How does a protein grip a surface where oily side chains lie among acidic ones? Covering the oily groups is rewarding, but stripping water from a carboxylate is costly unless something else bonds to it. That is the problem posed by this largely helical site on a PqqD family protein from Emticicia, and the binder is a 125-residue nanobody. Every structure and binding outcome here comes from prediction, and none has been measured.

The target sequence: MYAINENRILLTELGDEGILFDLQTNDYVSLNETLFKIMKGIEQGNNIDAIIEQLCNEFQVSEADCRADVNLALTELEAKTYIVKCVS

The starting nanobody: QVQLQESGGGLVQPGGSLRLSCAASGLTGRTYPMGWFRQAPGKEREFVAMIGPSGGLTDYADSVKGRFTISRDNGKNTVYLQMDSLKPEDTAVYYCAARSGENFLSRRRDDYDSWGQGTQVTVSS

The two are predicted to dock like this:
Amino acid sequence: MYAINENRILLTELGDEGILFDLQTNDYVSLNETLFKIMKGIEQGNNIDAIIEQLCNEFQVSEADCRADVNLALTELEAKTYIVKCVS
Amino acid sequence: QVQLQESGGGLVQPGGSLRLSCAASGLTGRTYPMGWFRQAPGKEREFVAMIGPSGGLTDYADSVKGRFTISRDNGKNTVYLQMDSLKPEDTAVYYCAARSGENFLSRRRDDYDSWGQGTQVTVSS
Repeated sequence: MYAINENRILLTELGDEGILFDLQTNDYVSLNETLFKIMKGIEQGNNIDAIIEQLCNEFQVSEADCRADVNLALTELEAKTYIVKCVS
Repeated sequence: QVQLQESGGGLVQPGGSLRLSCAASGLTGRTYPMGWFRQAPGKEREFVAMIGPSGGLTDYADSVKGRFTISRDNGKNTVYLQMDSLKPEDTAVYYCAARSGENFLSRRRDDYDSWGQGTQVTVSS
């Protein structure tokens, strides 16, 4: 599971979209509706698999393709330390 | 370096359909988020649609939802924009774009670092 790295970013809602502000670099990243839903789900502690399933049901594409795209985004967010894995 | 080439533009009557293609080269075994933008005379280039590297995530401008469909065939390194129920206000030069530096989808023109030369779509009777 992932959590927002609150020491690194601030997540701000703008309607159905959002902004990620990087506290270390002072840069903004625009989040479209889909990416913002993912980030809000992580912030709320929601299961990533459930978020992926919901997004894939909204698109007329395979769950495998949707999951691949989401996992690439998550890997990049983790590499930037914007999200962190929860320890067990 | 990613290079993009659009095709499929043309003149069509209102209510008609066109399918745009964007062939990508220089990918070096990697896929990128890609999208379509359009620019009407006297207006800024605006977001139309985007698709994730594997084709699983999409996003559309509200003005084209339900009429346009973005898709991709990574075996051919090609992204498509199927445009149905075309209206005169869809008249524009359509640009294909790729985001080679990141995997995030974005509606922002400035986040895309590779662009095609554009293909003209004209919807007129």

Residues are numbered sequentially along each chain, without an antibody numbering scheme. Each trial mutates the parent, meaning the best design so far. The starting design has no reliably predicted position on the target.

## Trial 1: Thr58

What happens when p.Thr58Met puts a long, flexible side chain into the binder's CDR2 loop? The mutation is predicted to improve binding. The nanobody now settles into place, with Met58 lying against the target's Phe59 and Val61 and its backbone hydrogen-bonding to the target's Thr34. Methionine probably reaches a hydrophobic patch that threonine is too short to cover. This variant becomes the parent.

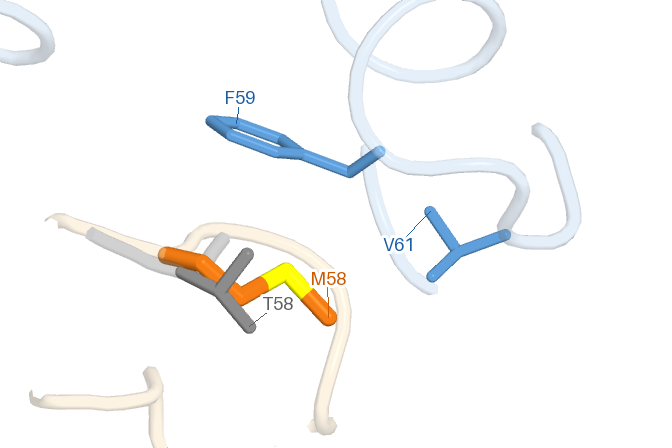
The p.Thr58Met site beside target Phe59 and Val61, with the old side chain gray, the new one orange and target residues blue. The close-ups each come from a single predicted structure, whose polar contacts are dashed; a bond that most other predictions lack is treated as absent in the text.

## Trial 2: Gly52

How does an aromatic ring fare in CDR2, through p.Gly52Phe? Predicted binding is stronger. Glycine only grazed the target's Asp69, whereas Phe52 rests against Thr34, Leu35 and Asp69, plausibly filling empty space. Elsewhere, binder Asp59 gains a hydrogen bond to the backbone of target Glu33, although binder Asp62 comes near the like charges of target Asp16 and Glu33. The mutation is carried forward.

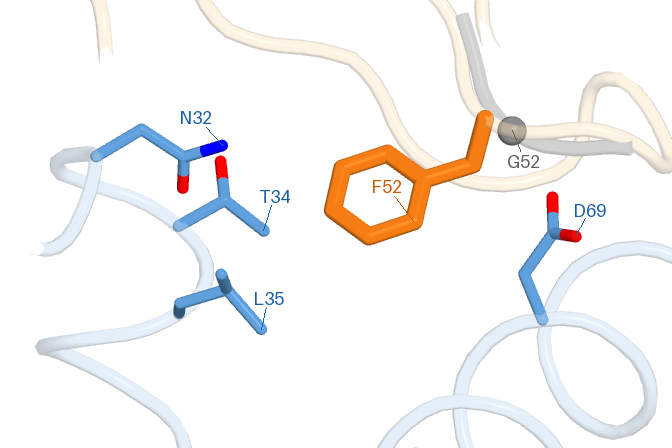
The p.Gly52Phe site with target Asn32, Thr34, Leu35 and Asp69.

## Trial 3: Met58

With Phe52 in place, what does p.Met58Thr, a return to the original residue, do? The predicted effect is strongly negative. Thr58 merely brushes the target's Thr34, giving up the backbone bond and the contacts with target Phe59 and Val61. Binder Leu57 also leaves that phenylalanine, and binder Asp59 loses its bond to Glu33. Methionine's reach seems to steady this whole stretch of CDR2, and it stays.

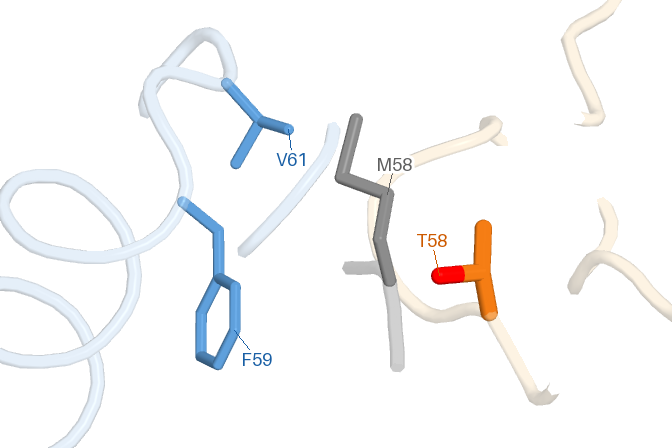
The p.Met58Thr site with target Phe59 and Val61.

## Trial 4: Phe104

What follows from p.Phe104Arg, which adds a positive charge to CDR3? The variant is far inferior by the score. Phe104 nestles against the target's Leu35, Glu76 and Leu77, while the arginine variant cannot be placed reliably. Glu76 might seem an inviting partner for arginine, but the leucines probably make this a spot for a hydrophobic group. The parent keeps Phe104.

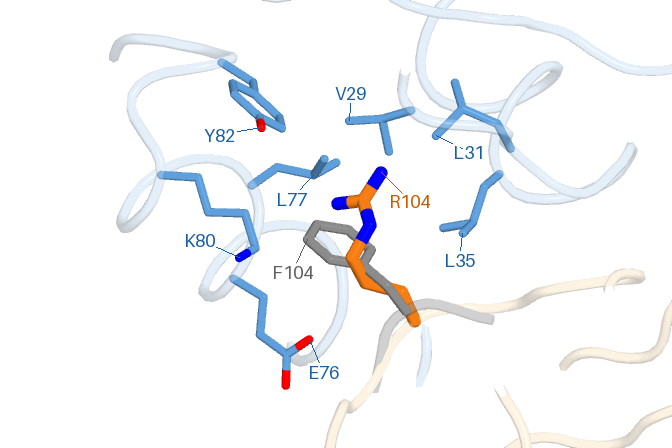
The p.Phe104Arg variant laid onto the parent's pose, with target Val29, Leu31, Leu35, Glu76, Leu77, Lys80 and Tyr82.

## Trial 5: Leu105

And what of p.Leu105Tyr, at the next CDR3 position? Predicted binding is about the same. Leu105 offered a backbone hydrogen bond to the target's Asn32; tyrosine instead leans on Asn32 and Leu35, and the pose shifts. Binder Phe52 and Ser54 gain contact with target Ala73 and Asp65, respectively, and Met58 moves its backbone bond from Thr34 to Asn32. However, binder Leu57 loses target Leu55 and Phe59. Gains and losses appear to cancel, and the parent is unchanged.

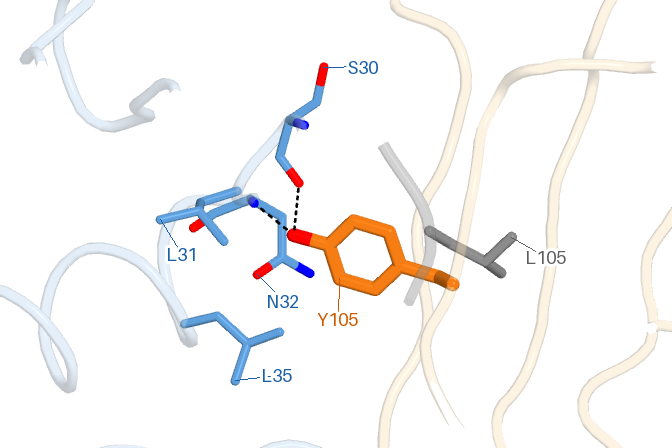
The p.Leu105Tyr site with target Ser30, Leu31, Asn32 and Leu35.

## Trial 6: Gly56 and Asn103

How does the binder respond to p.Gly56Leu in CDR2 together with p.Asn103Gln in CDR3? The pair is heavily disfavored by the calculation. In the parent, the backbone of Gly56 hydrogen-bonds to the target's Asp69, and that of Asn103 to Glu76. The variant has no dependable pose. Added bulk could disturb either close approach, but this trial cannot say which. Neither mutation is kept.

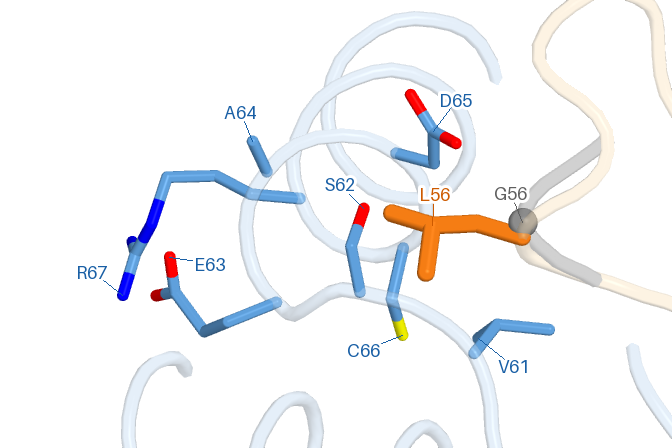
The p.Gly56Leu site, with the variant laid onto the parent's pose, beside target residues Val61 through Arg67.

## Trial 7: Phe52 and Leu105

What if p.Phe52Leu shrinks a CDR2 side chain while p.Leu105Trp enlarges one in CDR3? The combination is superior by the score. Leu52 keeps only the contact with target Asp69. Trp105, in place of leucine's backbone bond to Asn32, spreads across the target's Asn32, Thr34, Leu35 and Ala73. The indole thus covers ground that Phe52 vacates, so the mutations may be complementary, though neither can be credited alone.

Binder Ser54 and Glu102 gain contact with target Asp65 and Glu76, respectively, and binder Asp62 nears the like charge of Glu17. Met58 loses its links to Thr34 and Val61, and binder Asp59 its bond to Glu33. Both mutations enter the parent.

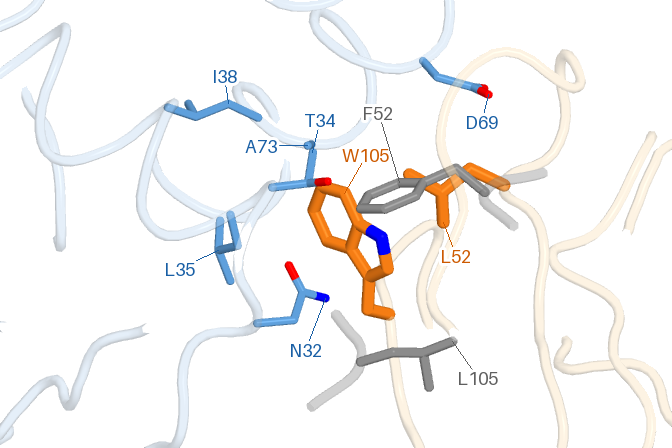
The p.Phe52Leu and p.Leu105Trp sites with target Asn32, Thr34, Leu35, Ile38, Asp69 and Ala73.

## Trial 8: Asp111

What does lengthening a CDR3 acid with p.Asp111Glu do? The predicted effect is essentially neutral. Neither residue makes lasting contact with the target, and the charge is preserved, so the interface probably has little to respond to. The parent retains Asp111.

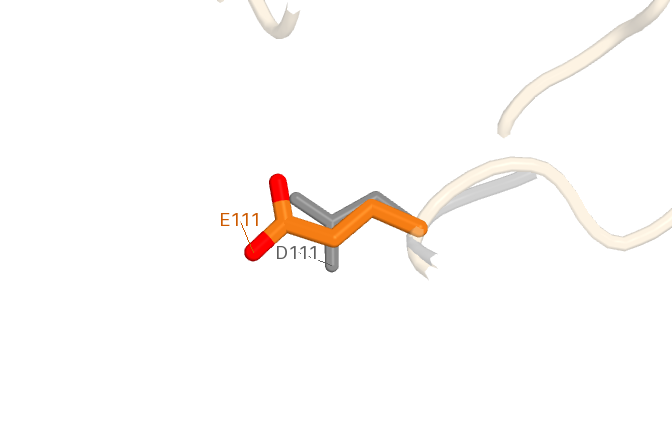
The p.Asp111Glu site, with no target residue close enough to be drawn.

## Trial 9: Ser54 and Glu102

How do p.Ser54His in CDR2 and p.Glu102Asp in CDR3 fare together? They are predicted to impair binding severely. His54 preserves serine's hydrogen bonds to the target's Asp69 and trades contact with Asp65 for Ala68, Asp69 and Leu72. Asp102 loses glutamate's salt bridge to target Lys80 and its snug fit against Glu76, yet remains near that residue's negative charge. Binder Asp59 gains a hydrogen bond to Asn32. Losing an attraction while keeping a repulsion is a plausible cost, but histidine's bulk may matter too. Both are discarded.

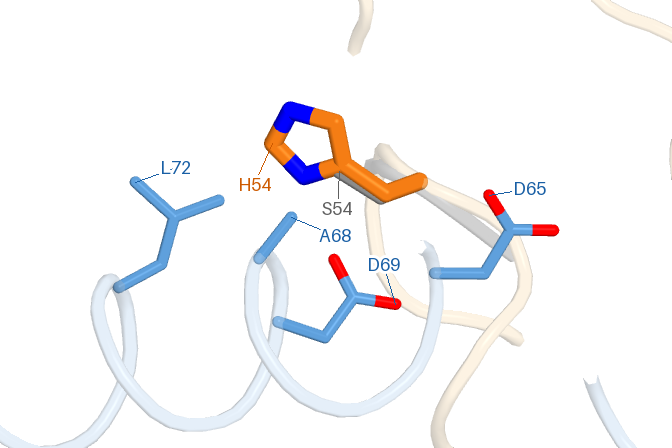
The p.Ser54His site with target Asp65, Ala68, Asp69 and Leu72.

## Trial 10: Ser54

What about p.Ser54Asn on its own? Predicted binding is much weaker. Asn54 keeps the hydrogen bonds to target Asp69 and the contact with Asp65, and adds contact with Ala68 and Asp69. Binder Asp59 again bonds to Asn32. These contacts do not explain the drop. Both replacements tried here are larger than serine, so size may matter, and Ser54 stays.

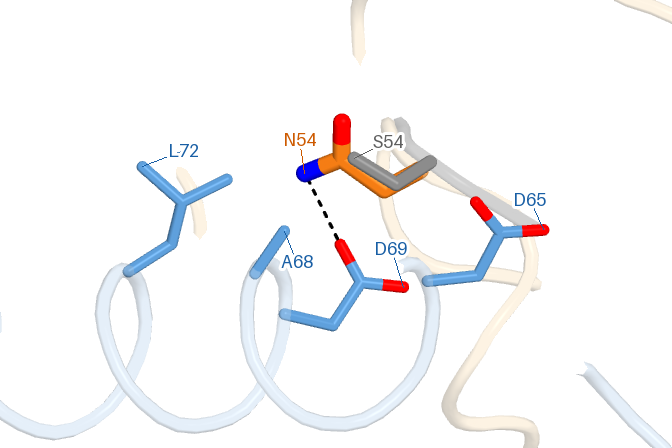
The p.Ser54Asn site with target Asp65, Ala68, Asp69 and Leu72.

## Trial 11: Asn103 and Trp105

Where do the CDR3 mutations p.Asn103Glu and p.Trp105Ile lead? The calculation strongly disfavors them. The parent's Asn103 touches the target's Leu72 and bonds through its backbone to Glu76, while Trp105 covers Asn32, Thr34, Leu35 and Ala73. The variant finds no settled placement. A new acid near Glu76, the loss of the broad indole, or both could be responsible. The parent stands.

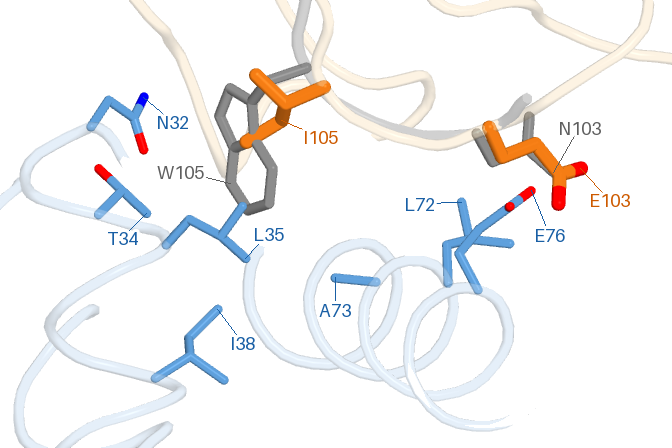
The p.Asn103Glu and p.Trp105Ile sites with target Asn32, Thr34, Leu35, Ile38, Leu72, Ala73 and Glu76.

## Trial 12: Gly56

What is the effect of p.Gly56Asp in CDR2? It is predicted to be sharply negative. Glycine's backbone bond to the target's Asp69 gives way to an uncertain pose. Charge repulsion could contribute, but the earlier variant carrying uncharged leucine here also lost its pose, so lack of room is a possible common cause. Gly56 is retained.

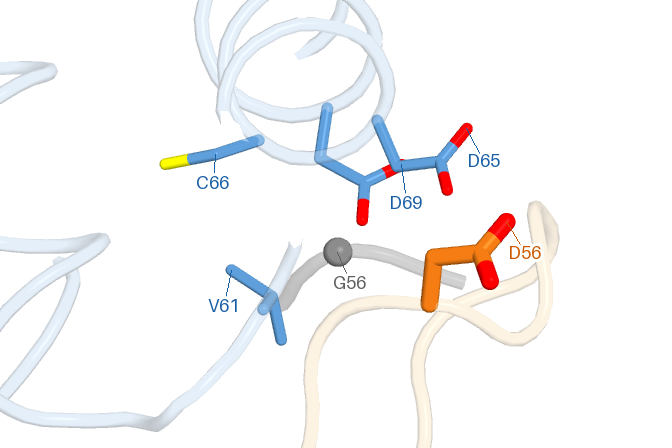
The p.Gly56Asp site with target Val61, Asp65, Cys66 and Asp69.

## Trial 13: Gly55

How does the neighboring glycine take p.Gly55Gln? By the score, the variant is greatly inferior. Gly55 also hydrogen-bonds through its backbone to the target's Asp69, and with glutamine the complex is no longer well defined. Glycine permits backbone angles that other residues resist, which this turn may need. The mutation is dropped.

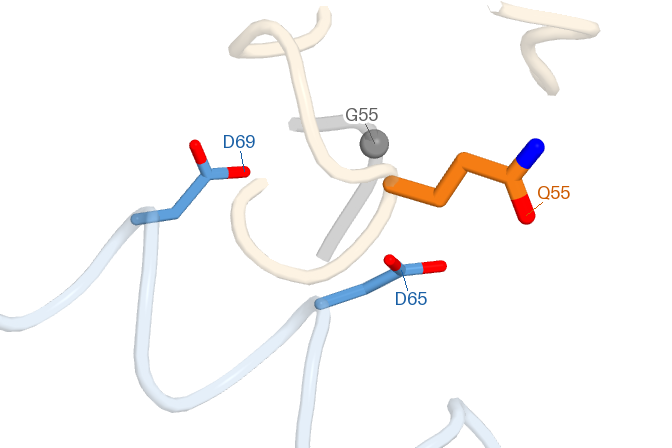
The p.Gly55Gln variant laid onto the parent's pose, with target Asp65 and Asp69.

## Trial 14: Arg107

What comes of p.Arg107His in CDR3? Predicted binding is far weaker. Arg107 makes only glancing contact with the target's Glu17, yet the histidine variant has no trustworthy pose. So slight a contact does not account for this. Arginine may support the loop's shape or supply useful positive charge near an acidic surface, and it remains in the parent.

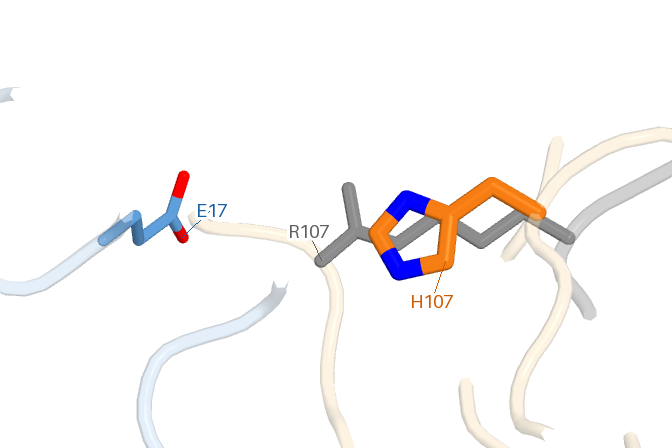
The p.Arg107His site with target Glu17.

## Trial 15: Gly56

How does a neutral, polar side chain fare in CDR2, with p.Gly56Gln? This mutation is predicted to impair binding greatly. The parent's backbone bond to target Asp69 is again replaced by an unresolved pose. Variants with hydrophobic, acidic and neutral polar residues here have all behaved alike, suggesting that the position needs glycine's smallness or flexibility. Gly56 stays.

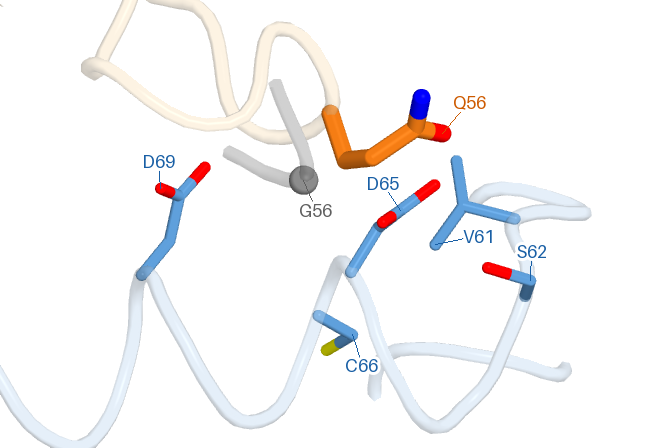
The p.Gly56Gln site with target Val61, Ser62, Asp65, Cys66 and Asp69.

## Trial 16: Asp59

What does p.Asp59Glu, which extends a CDR2 acid by a methylene, do? It is strongly disfavored by the calculation. Binder Asp59 sits against the target's Asn32, whereas the glutamate variant cannot be positioned with confidence. Unlike the similar swap at position 111, this one lies at the interface, where extra length may crowd Asn32 or carry the charge toward target Glu33. It is not kept.

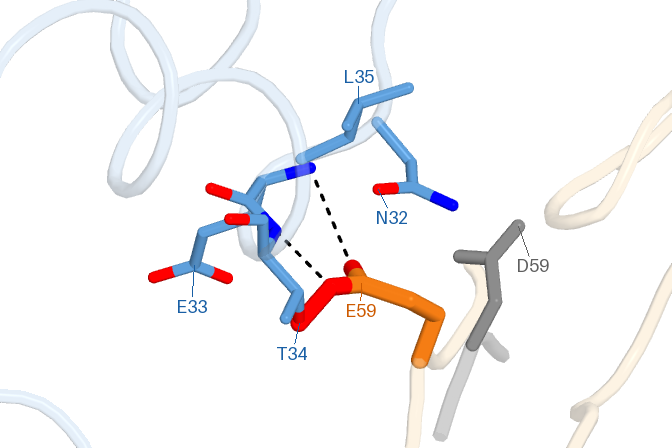
The p.Asp59Glu site with target Asn32, Glu33, Thr34 and Leu35.

## The resulting design

The best design overall comes from trial 7 and differs from the start by p.Gly52Leu, p.Thr58Met and p.Leu105Trp. It is far superior by the score, and its interface is predicted with confidence.

Its sequence: QVQLQESGGGLVQPGGSLRLSCAASGLTGRTYPMGWFRQAPGKEREFVAMILPSGGLMDYADSVKGRFTISRDNGKNTVYLQMDSLKPEDTAVYYCAARSGENFWSRRRDDYDSWGQGTQVTVSS

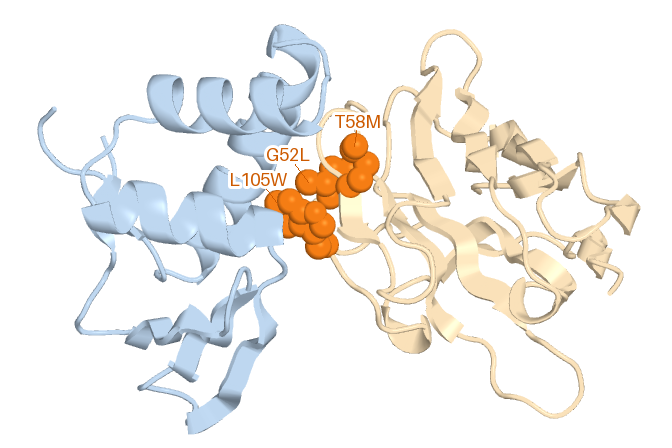
The whole final complex, with the target pale blue, the binder pale orange and side chains that differ from the start as orange spheres.

## What this target asks of a binder

The predictions favor a compact CDR2 turn around the target's Asp69, with backbone hydrogen bonds from binder Ser54, Gly55, Gly56 and Leu57. Serine suits position 54 and glycine suits 55 and 56, flanked by the nonpolar Leu52, Pro53 and Leu57. Methionine is preferred to threonine at 58, though that was tested in earlier parents and Met58 is not among the final contacts.

In CDR3, they favor aromatic cover for the target's Leu35 and Ala73: Phe104, which also reaches Leu77, and Trp105, paired with Leu52. Beside these, Asn103 bonds to target Glu76, and Glu102 is long enough to reach target Lys80, although both were changed only alongside other mutations.

The calculations argue against larger residues at binder positions 54 to 56, arginine in place of Phe104, lengthening Asp59 and exchanging Arg107 for histidine. Even a conservative change can be costly where the two proteins meet.